A glutamate on an exposed helix, with hydrophobic side chains on one side and aspartates on the other, was the most distinctive residue of the binding site. The target was a bacterial DUF3806 domain-containing protein, and the starting design was a helical minibinder of 79 residues. All structures and binding effects described here were computed, and none is an experimental finding.

Target sequence: MDDQEVKNKIQQMADEAVKRASDNAINLDYTNESVTTVEAILIEMFGDAQDLELTEENYIHMSEVWGAYLGETLIRNLTRGYWDFDEERKAYVVRLNDLSVYFPTEVYQVLKSGLVENVIDLYIDVYNQHSPVPIQL

Starting binder: GMSDKEKLLISKYNEMKKKLKELLKGKDLKAGLKEFKEEFMKNFRAVRKNPEVTKKDIVEFAEEVLKLAYILKEALKKQ

Predicted structure:
């Protein structure tokens, strides 16, 4: 995929996260604080997945939607980094200096395992490595 | 006053606060964090069973409890 196609796909998926939250009267605003709200949403989504027979396609789509929101939130708050598509891994990735952060992949693993805090811990660790002011959540 | 669902949500949140205070006094904060998460999942399931509790209510409950978990995680990092 070219750079403009990646940016367009990411924006669509991140905005879908905002719309899905809004459909449940939850406001997502691309702030660092909203990351805690996303963690709570993912816990509820894991609970729903235990009660429902989700397809592999459903897991992938949800992981990309919420992973896009988290990575886009990171980029906006750091004012650094960019989206890429890793052709070998078939995954959207945030490139930040020499670091590559696979938020959709991490969300996918968390939705399967229920260890939701792993993606939020990843977000906090990456943010704090690149900001002089640590996040308090 | 408060509705029955609001009383439930507040009651379960207060249980988690009490659990946090107990675990912060413990000698093994890593095991404490695991125990906190298990207790959270039990209370989370109990809240979700109430038909008057909306998805927004559930998410807000989870959000507030996760903030308590962060306190325990930070204490663990300082050991």

That glutamate, target Glu44, initially contacted binder Phe44 and Arg48 from helix 2 and Ile58 and Val59 from helix 3. Each round made one mutation in the reference, meaning the best design up to that point.

Round 1 tested V59I in helix 3, where the valine packed against target Ile26, Ala40, Ile41 and Glu44. Per the model, the mutation greatly boosted affinity, and it entered the reference. Isoleucine kept the same neighbors, so its extra carbon probably filled this largely hydrophobic pocket more completely.

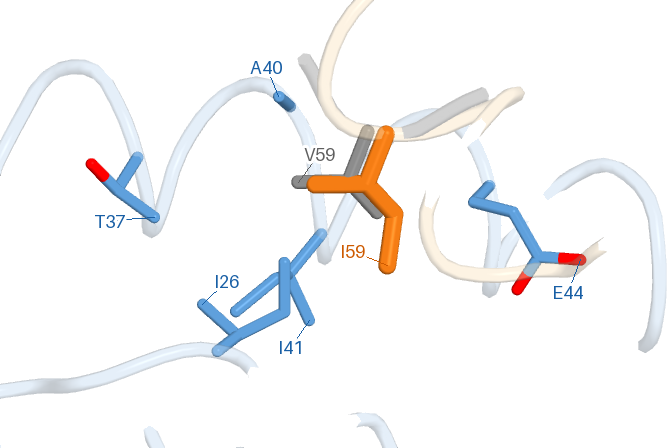
V59I beside target Ile26, Thr37, Ala40, Ile41 and Glu44, with the old side chain gray, the new one orange and target residues blue. Each close-up shows one of several predicted models, with close polar atoms joined by dashes; only those that persist from model to model count as bonds in the text.

Round 2 introduced Y70K farther along helix 3, replacing a tyrosine that rested on target Leu137. The predicted effect on binding was unfavorable, and the tyrosine stayed. Lysine still touched Leu137 and added a hydrogen bond to the backbone of target Gln136, which apparently did not make up for the ring in this design.

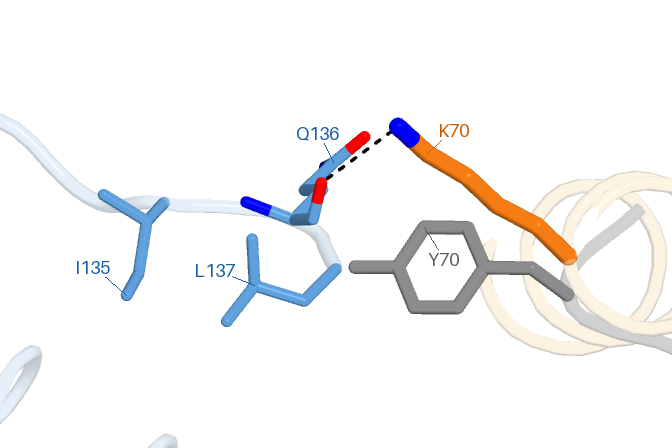
Y70K near target Ile135, Gln136 and Leu137.

Round 3 replaced the same tyrosine, packed on target Leu137, through Y70Q. The resulting sequence was predicted to bind much more loosely and was discarded. Glutamine retained the Leu137 contact, but the binder shifted, suggesting that the ring helped to seat this particular reference.

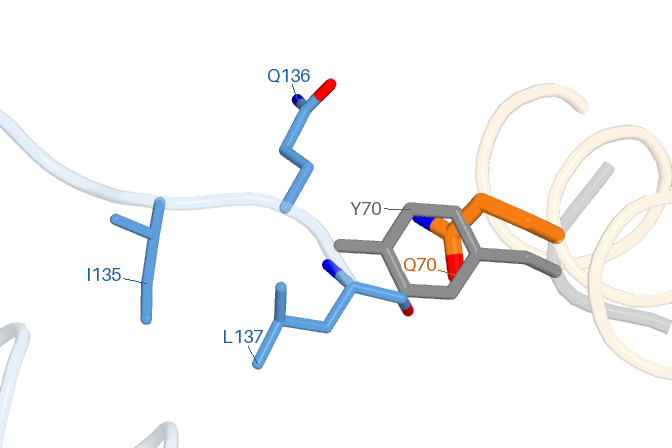
Y70Q near target Ile135, Gln136 and Leu137.

Round 4 examined K55S in helix 3. The lysine lay against target Asn24 and Glu44 and formed a salt bridge with Asp48. Carrying the serine, the binder was severely impaired in predicted binding, and Lys55 was kept. The model could not place the variant reliably. Serine presumably lacked both the reach and the charge to engage this acidic patch.

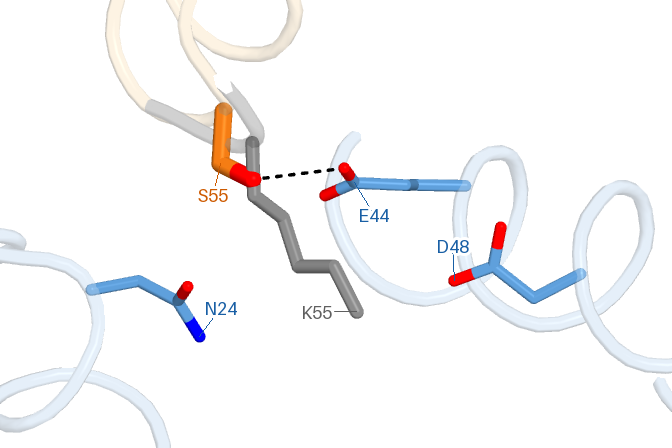
K55S with target Asn24, Glu44 and Asp48.

Round 5 made A62R, at a helix 3 alanine that sat against target Ala40. Binding was predicted to be greatly weakened relative to the reference, which remained in place. No dependable pose emerged. Two facing alanines imply closely approaching helices, probably with too little room for arginine.

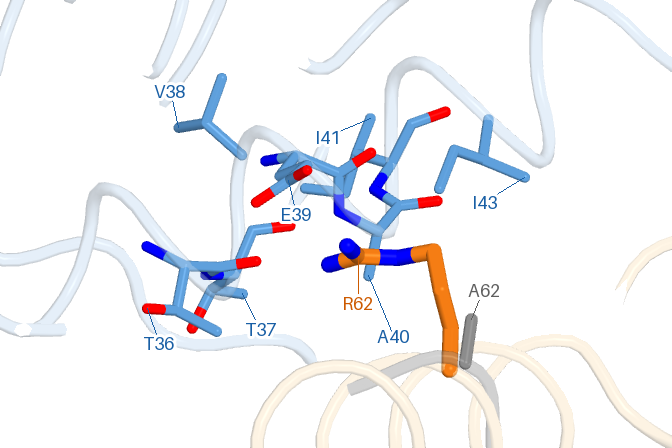
A62R overlaid on the earlier pose, with target Ala40 and its neighbors from Thr36 to Ile43.

Round 6 applied I59R to the isoleucine lodged among target Ile26, Ala40, Ile41 and Glu44. In the model, this form performed far worse than the reference and was dropped. The binder adopted a different pose, in which the arginine paired with target Glu117. The original pocket likely could not accommodate a long, charged side chain.

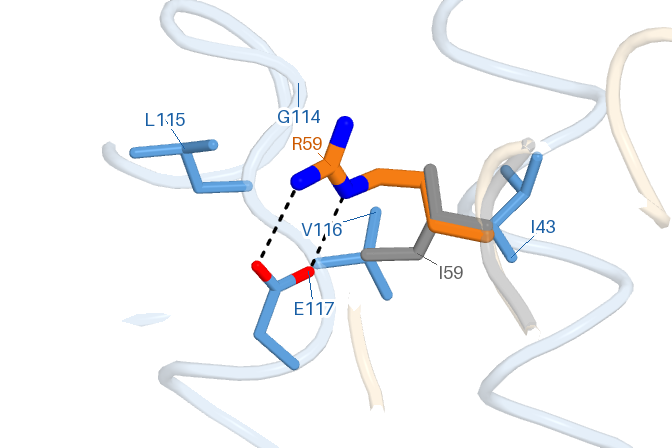
I59R with the old binder overlaid on the new pose, near target Ile43, Gly114, Leu115, Val116 and Glu117.

Round 7 tested K37Y in helix 2, where the lysine formed a salt bridge with target Glu117. The model indicated a sharp fall in affinity, so the lysine was retained. Tyrosine packed against Glu117, but the binder moved and its Lys56 lost contact with target Ala25. Loss of the charge pair and the added bulk may both have contributed.

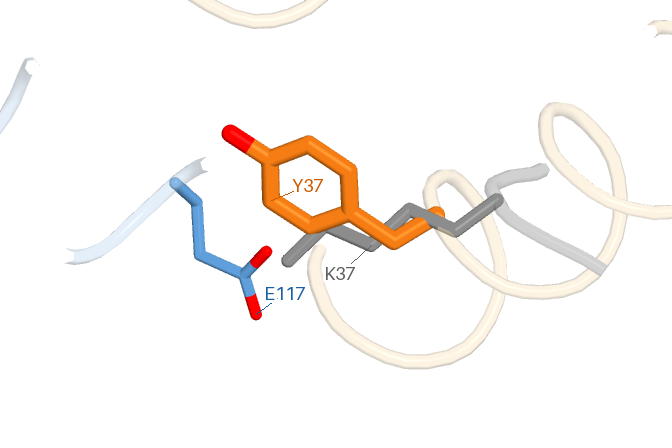
K37Y beside target Glu117.

Round 8 substituted that same salt-bridging partner of target Glu117 with K37R. The computed effect on binding was strongly unfavorable, and the mutation was rejected. The variant had no well-defined placement despite keeping its charge. Together with the tyrosine result, this suggested that the size and shape of lysine mattered here.

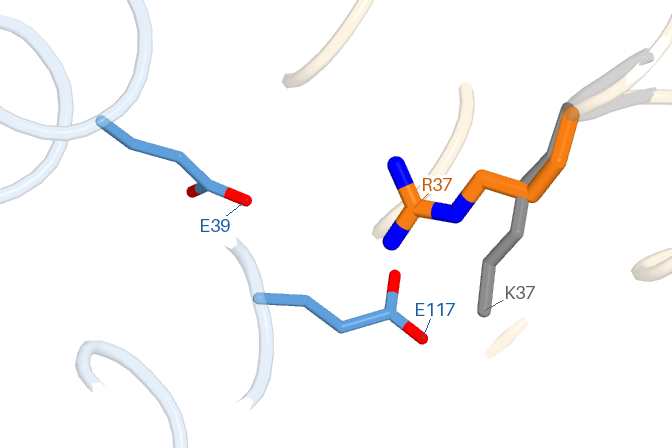
K37R overlaid on the earlier pose, with target Glu39 and Glu117.

Round 9 made I59D, again at the isoleucine contacting target Ile26, Ala40, Ile41 and Glu44. This sequence was expected to bind far more loosely and was not kept. Its pose could not be settled. Aspartate would put a negative charge among nonpolar groups and near Glu44, and the results with both charges implied that the pocket preferred a hydrocarbon side chain.

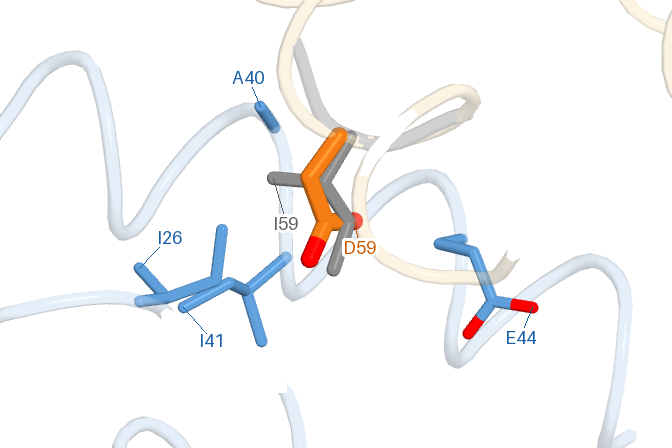
I59D overlaid on the earlier pose, with target Ile26, Ala40, Ile41 and Glu44.

Round 10 introduced A69K at a helix 3 position with no persistent target contact. With this mutation, the binder was improved in predicted binding and became the reference. The lysine formed salt bridges with target Glu39 and Glu117, and binder Leu66 gained contact with target Thr36. The likely benefit was a positive charge reaching acidic groups that alanine could not.

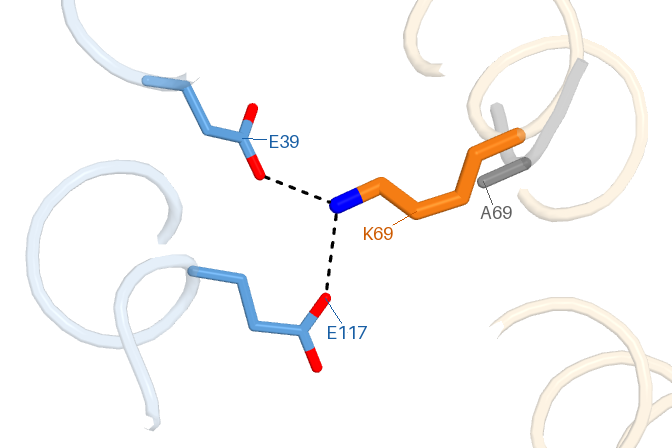
A69K with target Glu39 and Glu117.

Round 11 tried Y70Q on the V59I/A69K reference, in which the tyrosine hydrogen-bonded to target Glu39 and packed on Leu137. Predicted binding was much weaker, and the reference stood. Glutamine kept only the Leu137 contact, suggesting that this background also relied on the tyrosine's ring or hydroxyl.

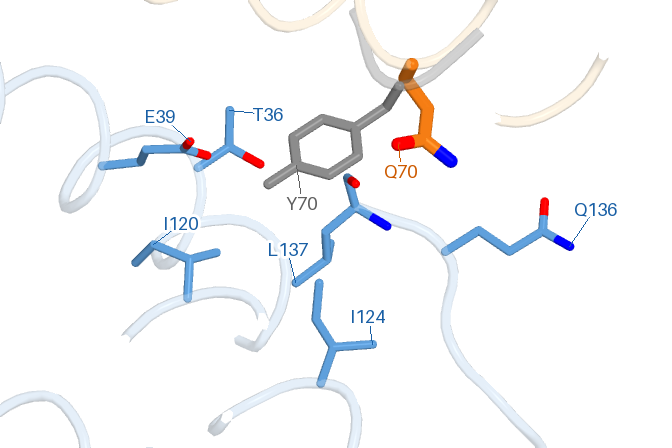
Y70Q among target Thr36, Glu39, Ile120, Ile124, Gln136 and Leu137.

Round 12 examined K73R, at a helix 3 lysine paired with target Asp121. The arginine form performed worse than the reference in the model and was set aside. It made the same salt bridge, so the contacts did not explain the loss.

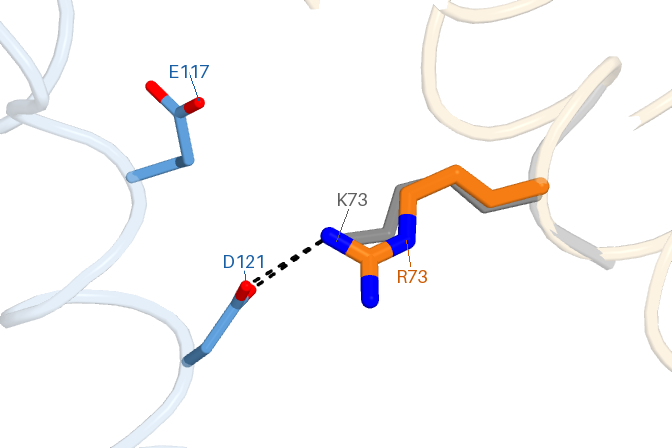
K73R near target Glu117 and Asp121.

Round 13 tested E74D at the adjacent glutamate, which did not consistently touch the target. According to the model, affinity was essentially unaltered, and the mutation was not adopted. Aspartate gained a hydrogen bond to target Gln136, but such a bond at the interface rim probably offered little over one to water.

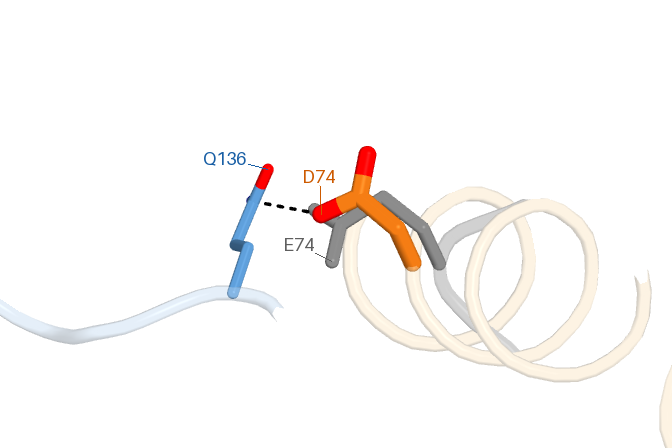
E74D beside target Gln136.

Round 14 made E63V in the middle of helix 3, where the glutamate packed against and hydrogen-bonded to target Thr37. The predicted effect on binding was favorable, and the mutation joined the reference. Valine gave up the hydrogen bond and packed on both Thr36 and Thr37. It plausibly suited the threonine methyl groups, while also removing a negative charge facing an acidic target.

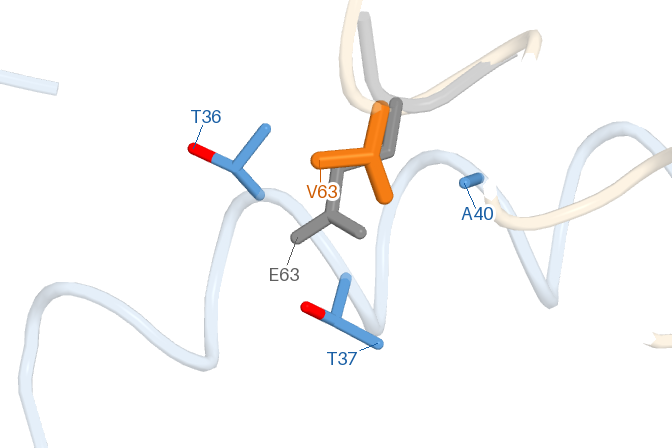
E63V with target Thr36, Thr37 and Ala40.

Round 15 introduced Y70Q into V59I/E63V/A69K, where the tyrosine hydrogen-bonded to target Glu39 and packed on Ile124 and Leu137. This sequence was predicted to bind about as tightly as the reference, which was retained. Glutamine lay against target Gln136 and Leu137, and binder Glu74 also reached Gln136. Only E63V distinguished this background from that of round 11, so the valine may have lessened dependence on the tyrosine, although the new rim contacts may also have compensated.

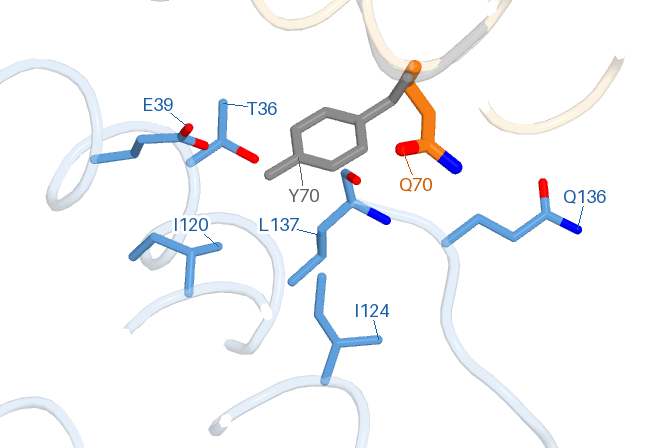
Y70Q in the Val63 background, among target Thr36, Glu39, Ile120, Ile124, Gln136 and Leu137.

Round 16 applied D4E to a helix 1 aspartate with no lasting target contact. Carrying it, the binder was practically unchanged in predicted binding, and Asp4 stayed. The glutamate likewise remained clear of the target, consistent with a conservative change outside the interface.

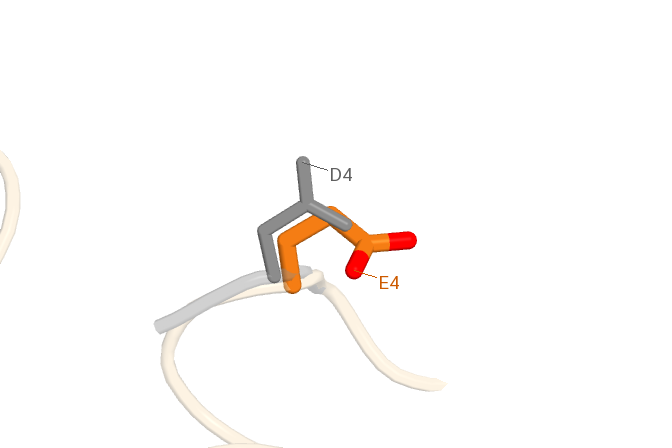
D4E, with no target residue close enough to be drawn.

Round 17 tested I58V in helix 3, where the isoleucine packed against target Glu44. Computed binding was on a par with the reference, and the mutation was not carried forward. The shorter valine only grazed Glu44, suggesting that this contact contributed little.

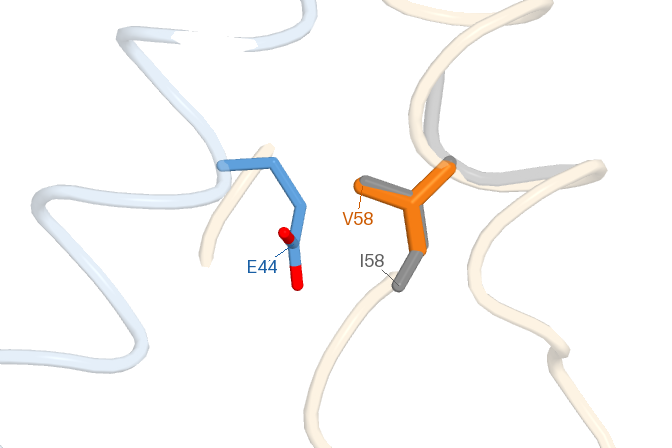
I58V beside target Glu44.

The best design overall was V59I/E63V/A69K. It had a confidently modelled interface and was predicted to bind far better than the starting binder.

Final binder: GMSDKEKLLISKYNEMKKKLKELLKGKDLKAGLKEFKEEFMKNFRAVRKNPEVTKKDIIEFAVEVLKLKYILKEALKKQ

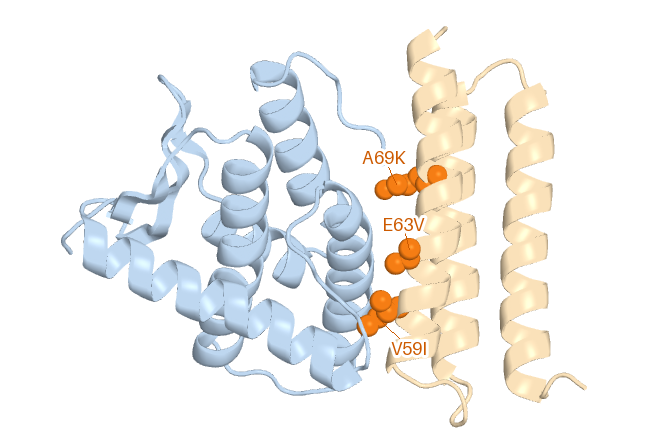
The final complex, with the target pale blue, the binder pale orange and side chains that differ from the start shown as orange spheres.

The predictions favored a closely fitted nonpolar strip along binder helix 3. It comprised isoleucine at 59 against target Ile26 and Ile41, a small residue at 62 opposite Ala40, and valine at 63 on Thr36 and Thr37. Binder Leu66, Phe40, Met41 and Phe44 extended this packing over target Ile43, although none was varied.

Around that strip, the predictions favored lysines facing the target's acids: binder Lys55 at Asp48, Lys37 at Glu117, Lys69 at Glu39 and Glu117, and Lys73 at Asp121. Tyrosine was the safest choice at binder position 70, with glutamine tolerated only once Val63 was present, whereas positions 4, 58 and 74 accepted conservative changes. The changes to avoid, by these predictions, were charge at 59, bulk at 62, a short neutral residue at 55, tyrosine at 37, and arginine in place of lysine at 37 or 73.